# A nanobody against a bacterial DUF1207 domain-containing protein

Let's start with the two chains. The target is a bacterial DUF1207 domain-containing protein, and the sequence here may be one domain of it.

Target: MVKHFLLLSLCFFLAGRAFGSNSRLGLELLPKGRPFRLTFTDPREIRMGINFQGNSVINATVGNYFSLLGIEPAESNPEEPKKGFHFGLEGAGYFTMRQAEKRFPLETADGLIGAYFEGAYGDWQAQLRMTHISAHLADGSSATPIAYSREFIALRFGYVPYQELQVFGGIHYLVNSIPQLRPWTFQLGSSYFIPINYSLVPFAGFDLKWRQESPVNPSFQVMLGLALNNPPESYHSFRFYYAYYTGADARGQFYNQVVTTHTVGIDMQI

The binder is a nanobody, a single antibody domain that reaches its target mainly through three loops, CDR1, CDR2 and CDR3.

Starting nanobody: DVQLQESGGGLVQAGGSLRLSCAASGSGVFFKSMGWWRQAPGKEREFVARIYADGSISLADSVKGRFTISIDSAENTLALQMNRLKPEDTAVYYCFAVRRTVYWGQGTQVTVSS

Predicted structure:
């Protein structure tokens, strides 16, 4: 615990030093915006959303990132690269409801809580997450529950050469898990917005994961849709989408299952 | 290809208000940020305000509390609401937009009489 606090403190200090040879750096409480663009093509990215798998399954995600502290340089010449660094907390709930007759009882609930550091320099972005997940069956499930939890570190990188395009990758490591799982995951994804209409913008993207813990690789999602309200930036944007997913079930109670799904949904970030 | 057109400048008495607009023309692009710089006679250009695509806003200390920047992302139209104007605010105001490079408007004159 003390070692993690010292590391976090050192990272924050070093970020200030790295950004600031001739810049005036300001410390902000509860900064707005975020240096790292949301990777919304990742099926488990933290967001506010609901989707439908056919007419019998409803999935909801309720979550957000909450930046607590930030370092931003004073504004200068617009040709200079944007810089920023945030520390914050993250939380989410992931809920699956499955039809039983005329009702949609809750089948599973996964909980996420964690902390993050993230930064940007020009077109490049990086994020470090330290995250705990627990997973639960609910009354709508007939499966046998297992004890499930995980703690992981995720290091993600993003490249945004212009506003329409993000390419991102990640390396994830399970620090601890019950059941014990192989720890490495590698991620690659991208999103693109087609600027043919500024009110309603078509987009497409994908997320690809190779996971040591998975009985099948890769896990893969393609996401297609329409976005509005500041569309290239996922914060304060609203997306209507279709997604195709194939790979390991993302719910912890079913971590060793393989699924293929087609979903239609809506999501946003507040 | 991208062209920025400023409007809304003019002459106003000290304590008054003006609203500047900047319309971006050109197809198929989104900007990382848009903003305003100004240049008073015989002085270097200075930063006024900037809004980023993620909604974050930066304002120069000299205009905080008096100027408000906003964007209509559906129409790529930038606005600068300038309240409680001072003679020191007299300058040519230039709109800018950032993509991979920076695009600049032609400028609009704002004159604040005492």
């Amino acid at each position: 615990m003390v070692k993690h606090f010292l590391l976090l403190s050192l990272c924050f200090f070093l970020a200030g030093r790295a950004f600031g040879s001739n810049s005036r750096l300001g410390l902000e409480l509860l900064p707005k915006g975020r240096p790292f663009r949301l990777t919304f093509t990742d099926p488990r990215e933290i967001r506010m959303g609901i989707n439908f798998q056919g007419n019998s399954v409803i999935n909801a995600t309720v979550g957000n990132y909450f930046s607590l502290l930030g370092i931003e340089p004073a504004e200068s010449n617009p040709e200079e690269p944007k810089k920023g660094f945030h520390f914050g907390l993250e939380g989410a709930g992931y809920f699956t409801m499955r039809q039983a007759e005329k009702r949609f009882p809750l089948e599973t609930a996964d909980g996420l809580i964690g902390a993050y550091f993230e930064g940007a320099y020009g077109d490049w972005q990086a994020q470090l997450r330290m995250t705990h997940i627990s997973a639960h069956l609910a009354d709508g499930s007939s499966a046998t529950p297992i004890a499930y939890s995980r703690e992981f570190i995720a290091l993600r990188f993003g490249y945004v050469p212009y506003q329409e395009l993000q390419v991102f990758g990640g390396i994830h490591y399970l620090v601890n898990s019950i059941p014990q799982l192989r720890p490495w995951t590698f991620q690659l994804g991208s999103s693109y917005f087609i600027p043919i209409n500024y009110s309603l913008v078509p987009f497409a993207g994908f997320d690809l994961k190779w996971r040591q813990e998975s009985p099948v690789n890769p896990s893969f999602q393609v996401m297609l849709g329409l976005a509005l309200n500041n569309p290239p930036e996922s914060y304060h944007s609203f997306r209507f989408y279709y997604a195709y997913y194939t790979g390991a079930d993302a719910r912890g109670q079913f971590y060793n299952q393989v699924v293929t799904t087609h979903t239609v949904g809506i999501d946003m970030q507040i | 290809d991208v062209q920025l057109q400023e409007s809304g400048g003019g002459l106003v008495q000290a304590g008054g208000s003006l609203r500047l607009s900047c319309a971006a023309s050109g197809s198929g692009v989104f900007f990382k940020s848009m903003g305003w710089w100004r240049q008073a006679p015989g002085k270097e250009r200075e930063f006024v305000a900037r809004i980023y695509a993620d909604g974050s806003i930066s304002l120069a200390d000299s205009v905080k509390g008096r100027f408000t920047i906003s964007i209509d992302s559906a129409e790529n139209t930038l606005a600068l609401q300038m309240n409680r104007l001072k003679p020191e605010d007299t300058a040519v105001y230039y709109c800018f937009a950032v993509r991979r490079t920076v695009y600049w408007g032609q400028g609009t004159q704002v004159t604040v009489s005492s």

Both chains are numbered sequentially as shown, so the nanobody numbers don't follow an antibody scheme. Every structure and every outcome in this talk is computed from modelled complexes; nothing is measured.

Now the site. One stretch of the target runs from Asn77 to Lys82 and holds two prolines, Pro78 and Pro81, two acids, Glu79 and Glu80, and a basic residue, Lys82. Nearby are the acids Asp123 and Glu164, with Val160, Pro161 and Tyr162 between them in sequence. Further along, Pro195, Tyr198, Val201 and Pro232 offer a greasier patch.

In the starting model, the nanobody's CDR1 meets this greasy patch through Phe30, while its Lys32 forms a salt bridge with target Asp123. CDR2 sits over Pro78 and Lys82. CDR3 brings Arg99 to target Glu164 and Arg100 to target Tyr162. Each variant below is compared with the running best, which at first is this starting design.

## Tyr52 to Asp

The first replacement is in CDR2, and it is predicted to be helpful. The variant becomes the running best.

Before the change, Tyr52 lies against target Lys82. Afterwards the whole pose shifts, and Asp52 rests against target Pro81. The nanobody's Lys32 and Ser33 also reach Pro81, and the Ser33 side chain hydrogen-bonds to the backbone of Glu79. There is a price: Asp54 gives up its salt bridge with target Lys82. A plausible reading is that a small, negatively charged side chain suits this spot close to a lysine better than a bulky ring does.

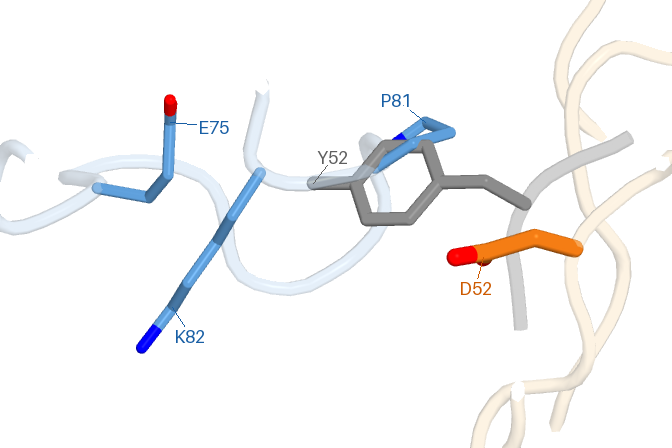
Nanobody Tyr52 (gray) replaced by Asp (orange), with target residues Glu75, Pro81 and Lys82 in blue. These views use one predicted model apiece and draw its polar contacts as dashes; the discussion ignores those that don't recur across predictions.

## Asp52 to Ile

The same position changes again, this time to a greasy, branched side chain. The variant underperforms the running best in silico, so Asp52 stays.

Ile52 still touches target Pro81, just as Asp52 does. What goes missing is next door, where the nanobody's Arg50 no longer lies against target Glu79 and Glu80. Isoleucine has no charge to offer near Lys82, which may be part of the cost.

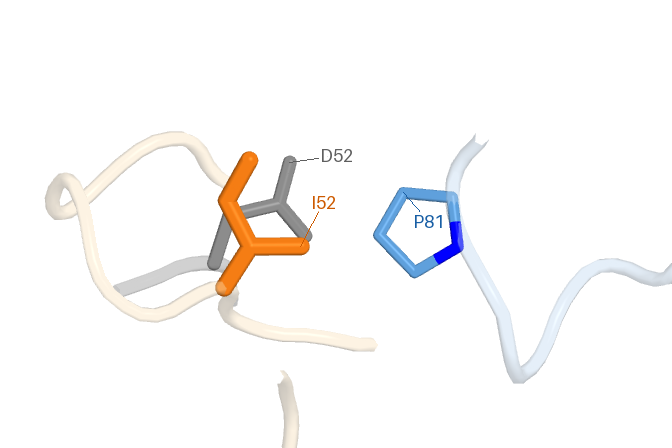
Nanobody Asp52 replaced by Ile, shown with target residue Pro81.

## Val98 to Tyr

We move to CDR3, where a small greasy residue becomes a large aromatic one. This replacement is expected to help, and it is carried forward.

Val98 sits against target Glu79 and Glu80. Tyr98 keeps Glu80 and adds Pro81. Elsewhere, the nanobody's Lys32 now reaches target Val160 and Tyr162, with its side chain hydrogen-bonding to the backbone of Val160. The likely gain is reach: a broad ring can cover more of this proline-containing stretch than valine can.

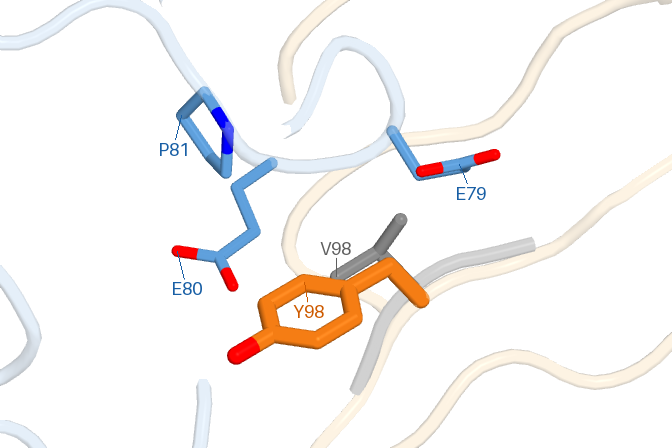
Nanobody Val98 replaced by Tyr, with target residues Glu79, Glu80 and Pro81.

## Phe30 to Val, Asp52 to Ile and Tyr98 to Asn

Three replacements arrive together, one in each CDR. The combination is predicted to be strongly harmful, and the running best is unchanged.

In the running best, Phe30 covers a wide patch of the target, including Gln163, Glu164, Pro195, Tyr198 and Pro232. Val30 keeps only Gln163 from that set and picks up Ser234 and Tyr235. Ile52 loses the contact with Pro81 and the side-chain hydrogen bond to the backbone of Lys82. Asn98 swaps its packing for a hydrogen bond to the backbone of Glu79. Asp52 to Ile is already unfavorable alone, but the rest of the damage can't be divided between the other two. Lost side-chain bulk at positions 30 and 98 is a reasonable suspect.

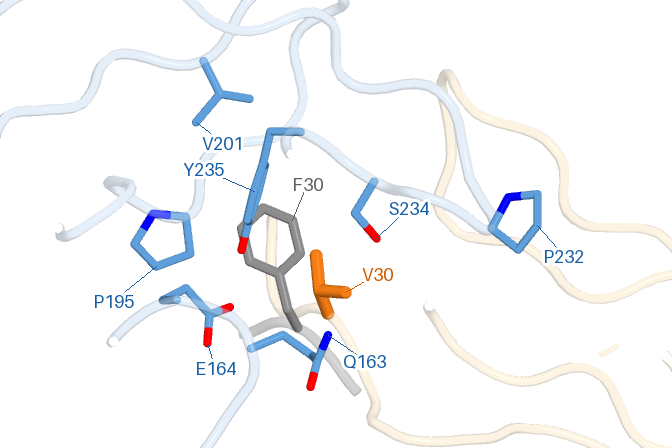
Nanobody Phe30 replaced by Val, with target residues Gln163, Glu164, Pro195, Val201, Pro232, Ser234 and Tyr235.

## Gly28 to Asn

Here a residue with no side chain, early in CDR1, gains a small polar one. The replacement is predicted to be harmless, with no real change either way, and Gly28 is retained.

Gly28 only grazes target Pro195. Asn28 does little more, brushing Pro195 and Ile196. With so little contact before or after, a flat result is unsurprising.

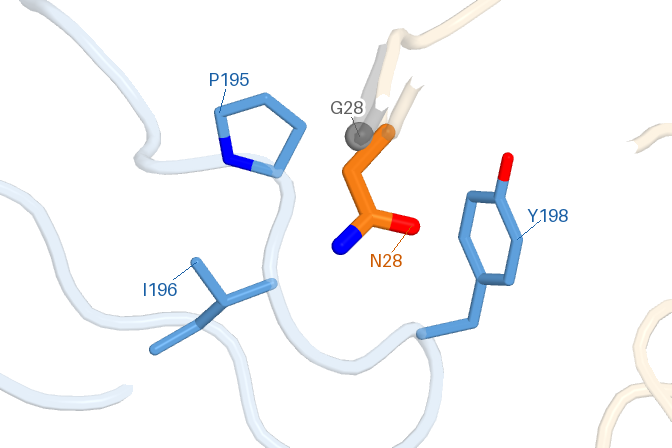
Nanobody Gly28 replaced by Asn, near target residues Pro195, Ile196 and Tyr198.

## Arg100 to Lys

In CDR3, one positively charged side chain takes the place of another. The outcome is about level with the running best, and Arg100 stays.

The contacts match the outcome. Arg100 forms a salt bridge with target Asp123 and lies against Tyr162, and Lys100 does both as well. Positive charge appears to be what counts here, more than the particular group that carries it.

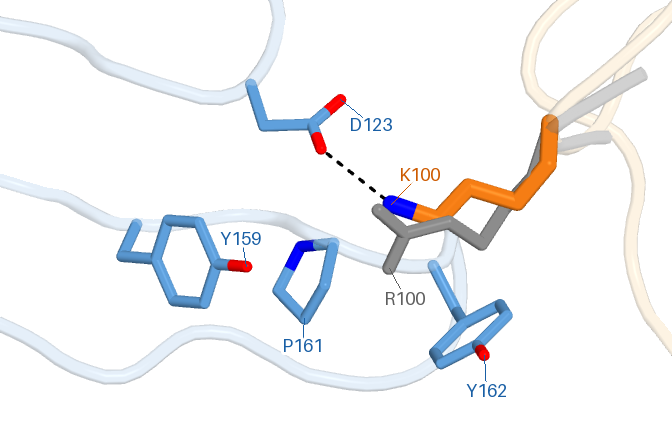
Nanobody Arg100 replaced by Lys, with target residues Asp123, Tyr159, Pro161 and Tyr162.

## Arg99 to Lys

The same swap is now made one residue earlier. This time it is expected to hurt, and the variant is set aside.

On paper the two look alike: Lys99 keeps both the salt bridge with target Glu164 and the packing against Tyr162. The nanobody's Lys32 loses its contact with Val160, yet Val29 and Ala53 each gain one. The listed contacts don't really account for the drop, so the safest statement is that the prediction prefers arginine here.

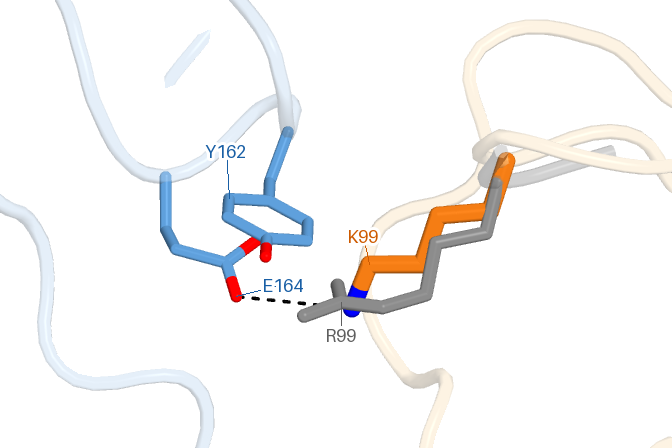
Nanobody Arg99 replaced by Lys, with target residues Tyr162 and Glu164.

## Val29 to Ile

Back in CDR1, a greasy side chain grows by one carbon. The replacement is predicted to be harmless, neither better nor worse, and Val29 remains.

In the running best, the backbone of Val29 hydrogen-bonds to target Tyr198. In the variant that bond is absent, and Ile29 merely skims Pro195. Since the outcome hardly moves, that single hydrogen bond seems to carry little weight in the prediction.

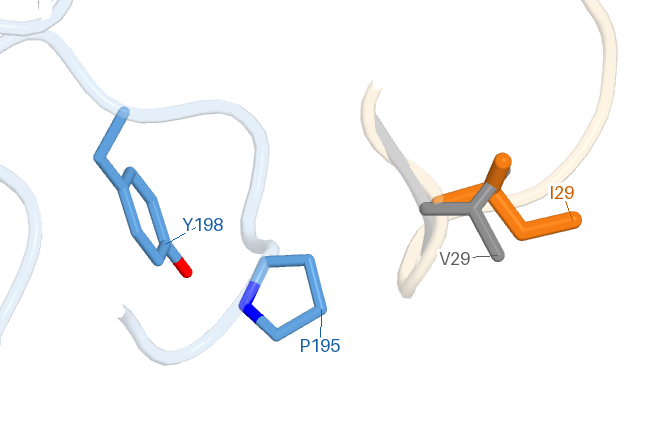
Nanobody Val29 replaced by Ile, near target residues Pro195 and Tyr198.

## Asp54 to Asn

In CDR2, a negative charge is exchanged for a neutral amide of similar size. The variant scarcely differs from the running best in silico, and Asp54 is kept.

Asp54 has only glancing contact with target Gly33 and Tyr235. Asn54 looks busier, with side-chain hydrogen bonds to the backbone of Gly33 and Arg34, while the nanobody's Arg50 loses its contact with Pro81. Gain and loss may roughly cancel. Either way, added hydrogen bonds in a model don't guarantee a better prediction.

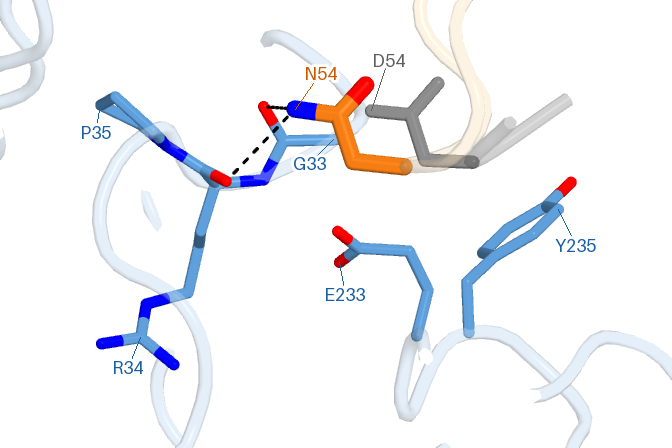
Nanobody Asp54 replaced by Asn, with target residues Gly33, Arg34, Pro35, Glu233 and Tyr235.

## Arg50 to Ile, Asp54 to Thr and Arg100 to Leu

This variant removes three charges at once, two positive and one negative. It is predicted to be strongly harmful, and the running best stands.

Its modelled pose is too uncertain for new contacts to be read. What we can describe is what was at stake. Arg50 forms a salt bridge with target Glu75, hydrogen-bonds to the backbone of Pro78 and Glu80, and lies along Glu79, Glu80 and Pro81. Arg100 pairs with Asp123. Losing two positive charges at an acidic site probably matters, though the trio can't show how much each one contributes.

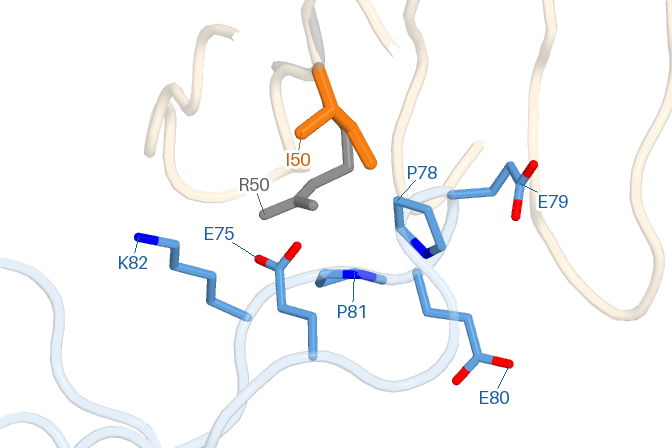
Nanobody Arg50 replaced by Ile, laid onto the earlier design's pose, with target residues Glu75, Pro78, Glu79, Glu80, Pro81 and Lys82.

## Ser33 to Ala, Arg50 to Phe and Asp52 to Gly

Another trio, covering CDR1 and CDR2. It underperforms in silico, and none of the three is carried forward.

Ala33 can't make the side-chain hydrogen bond that Ser33 gives to the backbone of target Glu79. Phe50 still covers Glu79, Glu80 and Pro81 but loses the salt bridge and hydrogen bonds of Arg50. Gly52 has no lasting contact. One new hydrogen bond, from the nanobody's Arg100 to target Tyr159, doesn't offset this. The shared theme is lost polar and charged chemistry, with the blame undivided.

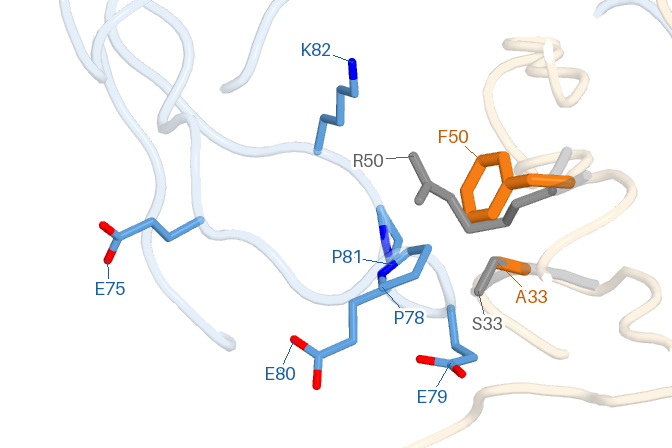
Nanobody Arg50 replaced by Phe and Ser33 by Ala, with target residues Glu75, Pro78, Glu79, Glu80, Pro81 and Lys82.

## Gly28 to Asn, Phe30 to Met and Ser56 to Tyr

Two replacements in CDR1 come with one in CDR2. Together they outperform the running best in silico, and all three are carried forward.

Asn28 still only grazes target Pro195. Met30 covers less than Phe30 did: it keeps Gln163, Glu164, Phe193 and Pro195 but leaves Tyr198, Val201 and Pro232. The nanobody's framework residue Ile71 now rests against Pro232. Ser56 had no steady contact, whereas Tyr56 lies against target Lys82. Gly28 to Asn alone was neutral, so the gain probably comes from Met30, Tyr56 or the combination. The new contact makes Tyr56 a fair candidate, but no variant isolates it.

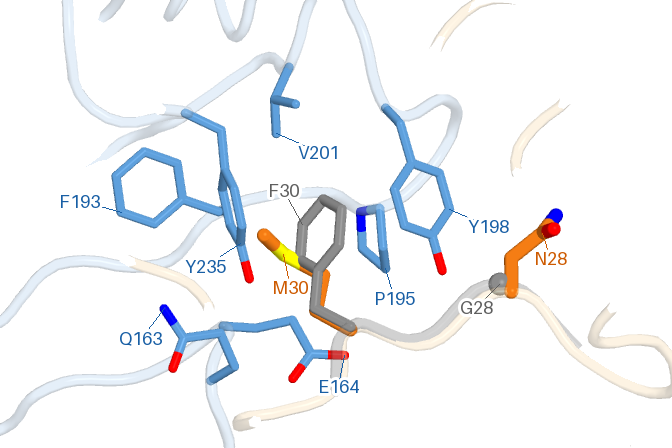
Nanobody Phe30 replaced by Met and Gly28 by Asn, with target residues Gln163, Glu164, Phe193, Pro195, Tyr198, Val201 and Tyr235.

## Asp52 to Tyr

This replacement puts the original residue back at position 52, now in a changed setting. It is predicted to be strongly harmful, so Asp52 remains.

Tyr52 returns to target Lys82 and gives up Pro81 and the hydrogen bond to the backbone of Lys82. The nanobody's Lys32 and Ser33 also lose their contacts with Pro81, and Ser33 loses its hydrogen bond to the backbone of Glu79. Phe47, Val102 and Trp104 gain contacts with the target, but these don't compensate. The bulky ring seems to fit poorly with the arrangement that Asp52 allows.

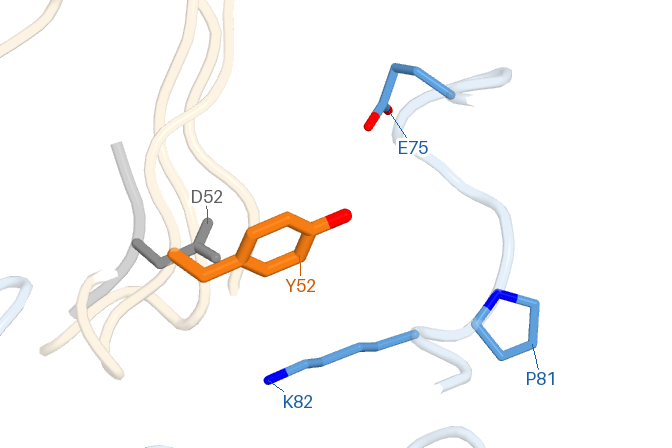
Nanobody Asp52 replaced by Tyr, with target residues Glu75, Pro81 and Lys82.

## Arg100 to Trp

A large aromatic side chain now stands in for a charged one in CDR3. The variant is expected to hurt badly, and Arg100 holds its place.

Trp100 still lies against target Tyr162, but it loses Pro161 and, above all, the salt bridge with Asp123. Set beside the neutral result for lysine, this points to charge: tryptophan has bulk but nothing to pair with an acid.

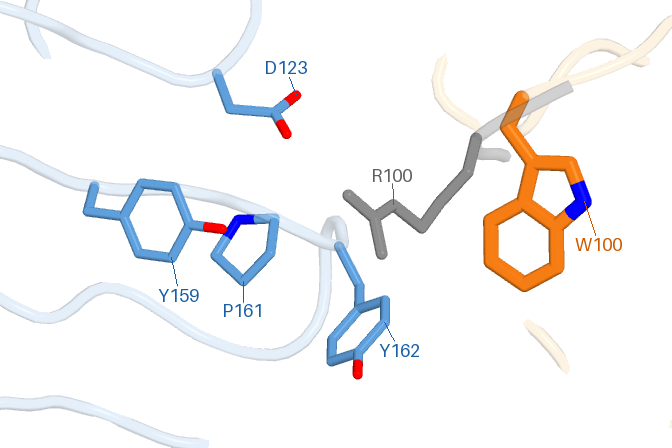
Nanobody Arg100 replaced by Trp, with target residues Asp123, Tyr159, Pro161 and Tyr162.

## Arg50 to Tyr

This time position 50 changes on its own. The replacement is predicted to be strongly harmful and is not kept.

Arg50 hydrogen-bonds to the backbone of target Pro78 and Glu80 and rests on Glu79, Glu80 and Pro81. Tyr50 retains only Glu79. Its neighbor Asp52 loses its contacts with Pro81 and Lys82 as well. A neutral ring can't supply the positive charge that arginine brings to this acidic stretch.

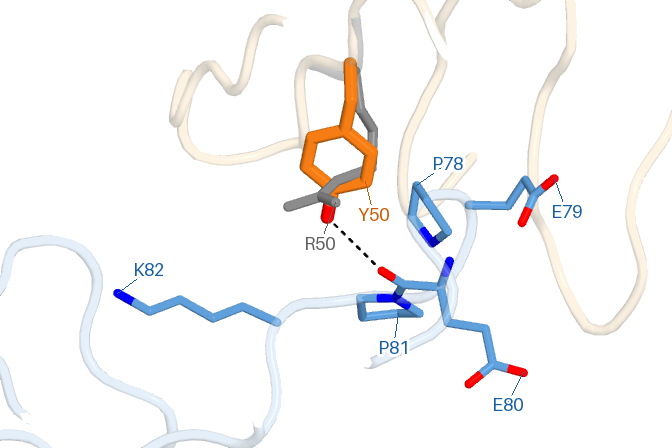
Nanobody Arg50 replaced by Tyr, with target residues Pro78, Glu79, Glu80, Pro81 and Lys82.

## Asp52 to Met, Phe96 to Trp and Arg99 to Asp

One CDR2 replacement joins two in CDR3. The combination is predicted to be strongly harmful, and the running best is untouched.

The model can't place this variant reliably, so its new contacts stay unknown. In the running best, Asp52 meets Pro81 and the backbone of Lys82, Phe96 lies against Glu79, and Arg99 forms a salt bridge with Glu164. Putting an aspartate opposite that glutamate sets like charge against like, a likely contributor, though the three effects can't be separated.

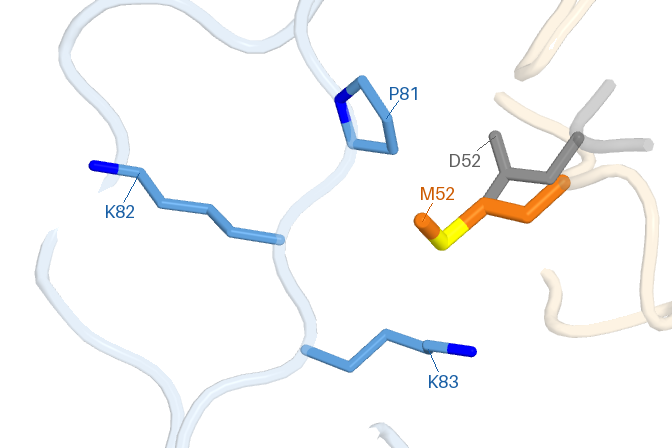
Nanobody Asp52 replaced by Met, with target residues Pro81, Lys82 and Lys83.

## Asn28 to Arg

Position 28 takes a long, positively charged side chain. The replacement is predicted to be harmless, leaving the outcome about where it was, and Asn28 stays.

Arg28 does find target Tyr198, and the nanobody's Ser73 gains a hydrogen bond to Asn229. Neither moves the prediction noticeably, which fits a position at the margin of the interface.

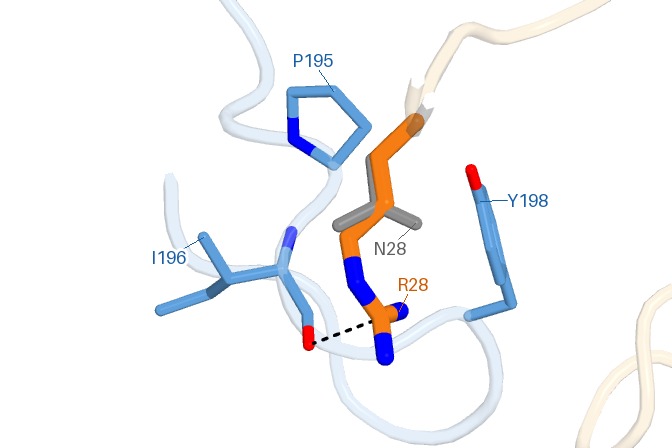
Nanobody Asn28 replaced by Arg, near target residues Pro195, Ile196 and Tyr198.

## The overall best

The best design is the one carrying Gly28 to Asn, Phe30 to Met, Tyr52 to Asp, Ser56 to Tyr and Val98 to Tyr. It is predicted to be far better than the start, and its modelled interface is a confident one.

Final nanobody: DVQLQESGGGLVQAGGSLRLSCAASGSNVMFKSMGWWRQAPGKEREFVARIDADGYISLADSVKGRFTISIDSAENTLALQMNRLKPEDTAVYYCFAYRRTVYWGQGTQVTVSS

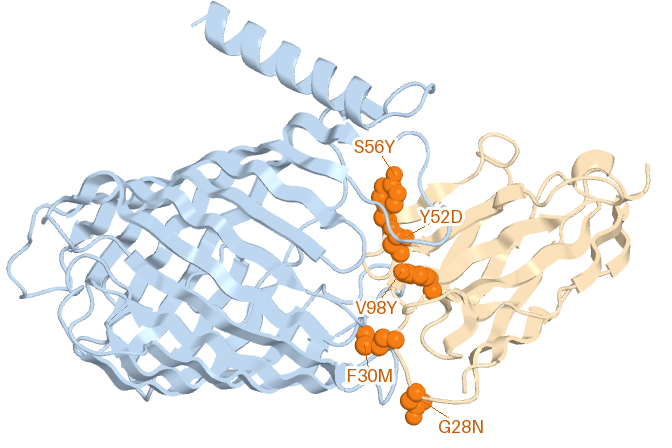
The whole final complex, with the target in pale blue, the nanobody in pale orange, and the side chains that differ from the start as orange spheres.

## What this target wants from a binder

The predictions favor positive charge facing the target's acids. At position 50, arginine serves the Pro78 to Pro81 stretch; tyrosine alone is strongly unfavorable, and isoleucine and phenylalanine appear only in combinations that fare poorly. At position 100, arginine or lysine can pair with Asp123, while tryptophan can't. At position 99, arginine is preferred even to lysine, for reasons the contacts leave open. Lys32 also pairs with Asp123 in the final model, but it was never varied.

Position 52 favors a small acid beside Pro81 and Lys82. Isoleucine and tyrosine both do worse there on their own, and glycine and methionine occur only in unfavorable combinations.

Aromatic reach is favored at position 98, where tyrosine improves on valine. Tyr56 and Met30 belong to a helpful trio, so their separate worth is unsettled. Ser33 offers a useful-looking hydrogen bond, but its loss was tested only alongside other changes.

Positions 28 and 29, and the aspartate-to-asparagine change at 54, look tolerant and are poor places to expect large gains. What the predictions advise against is stripping charge from positions 50, 52 and 100, or trusting a longer list of contacts to mean a better binder.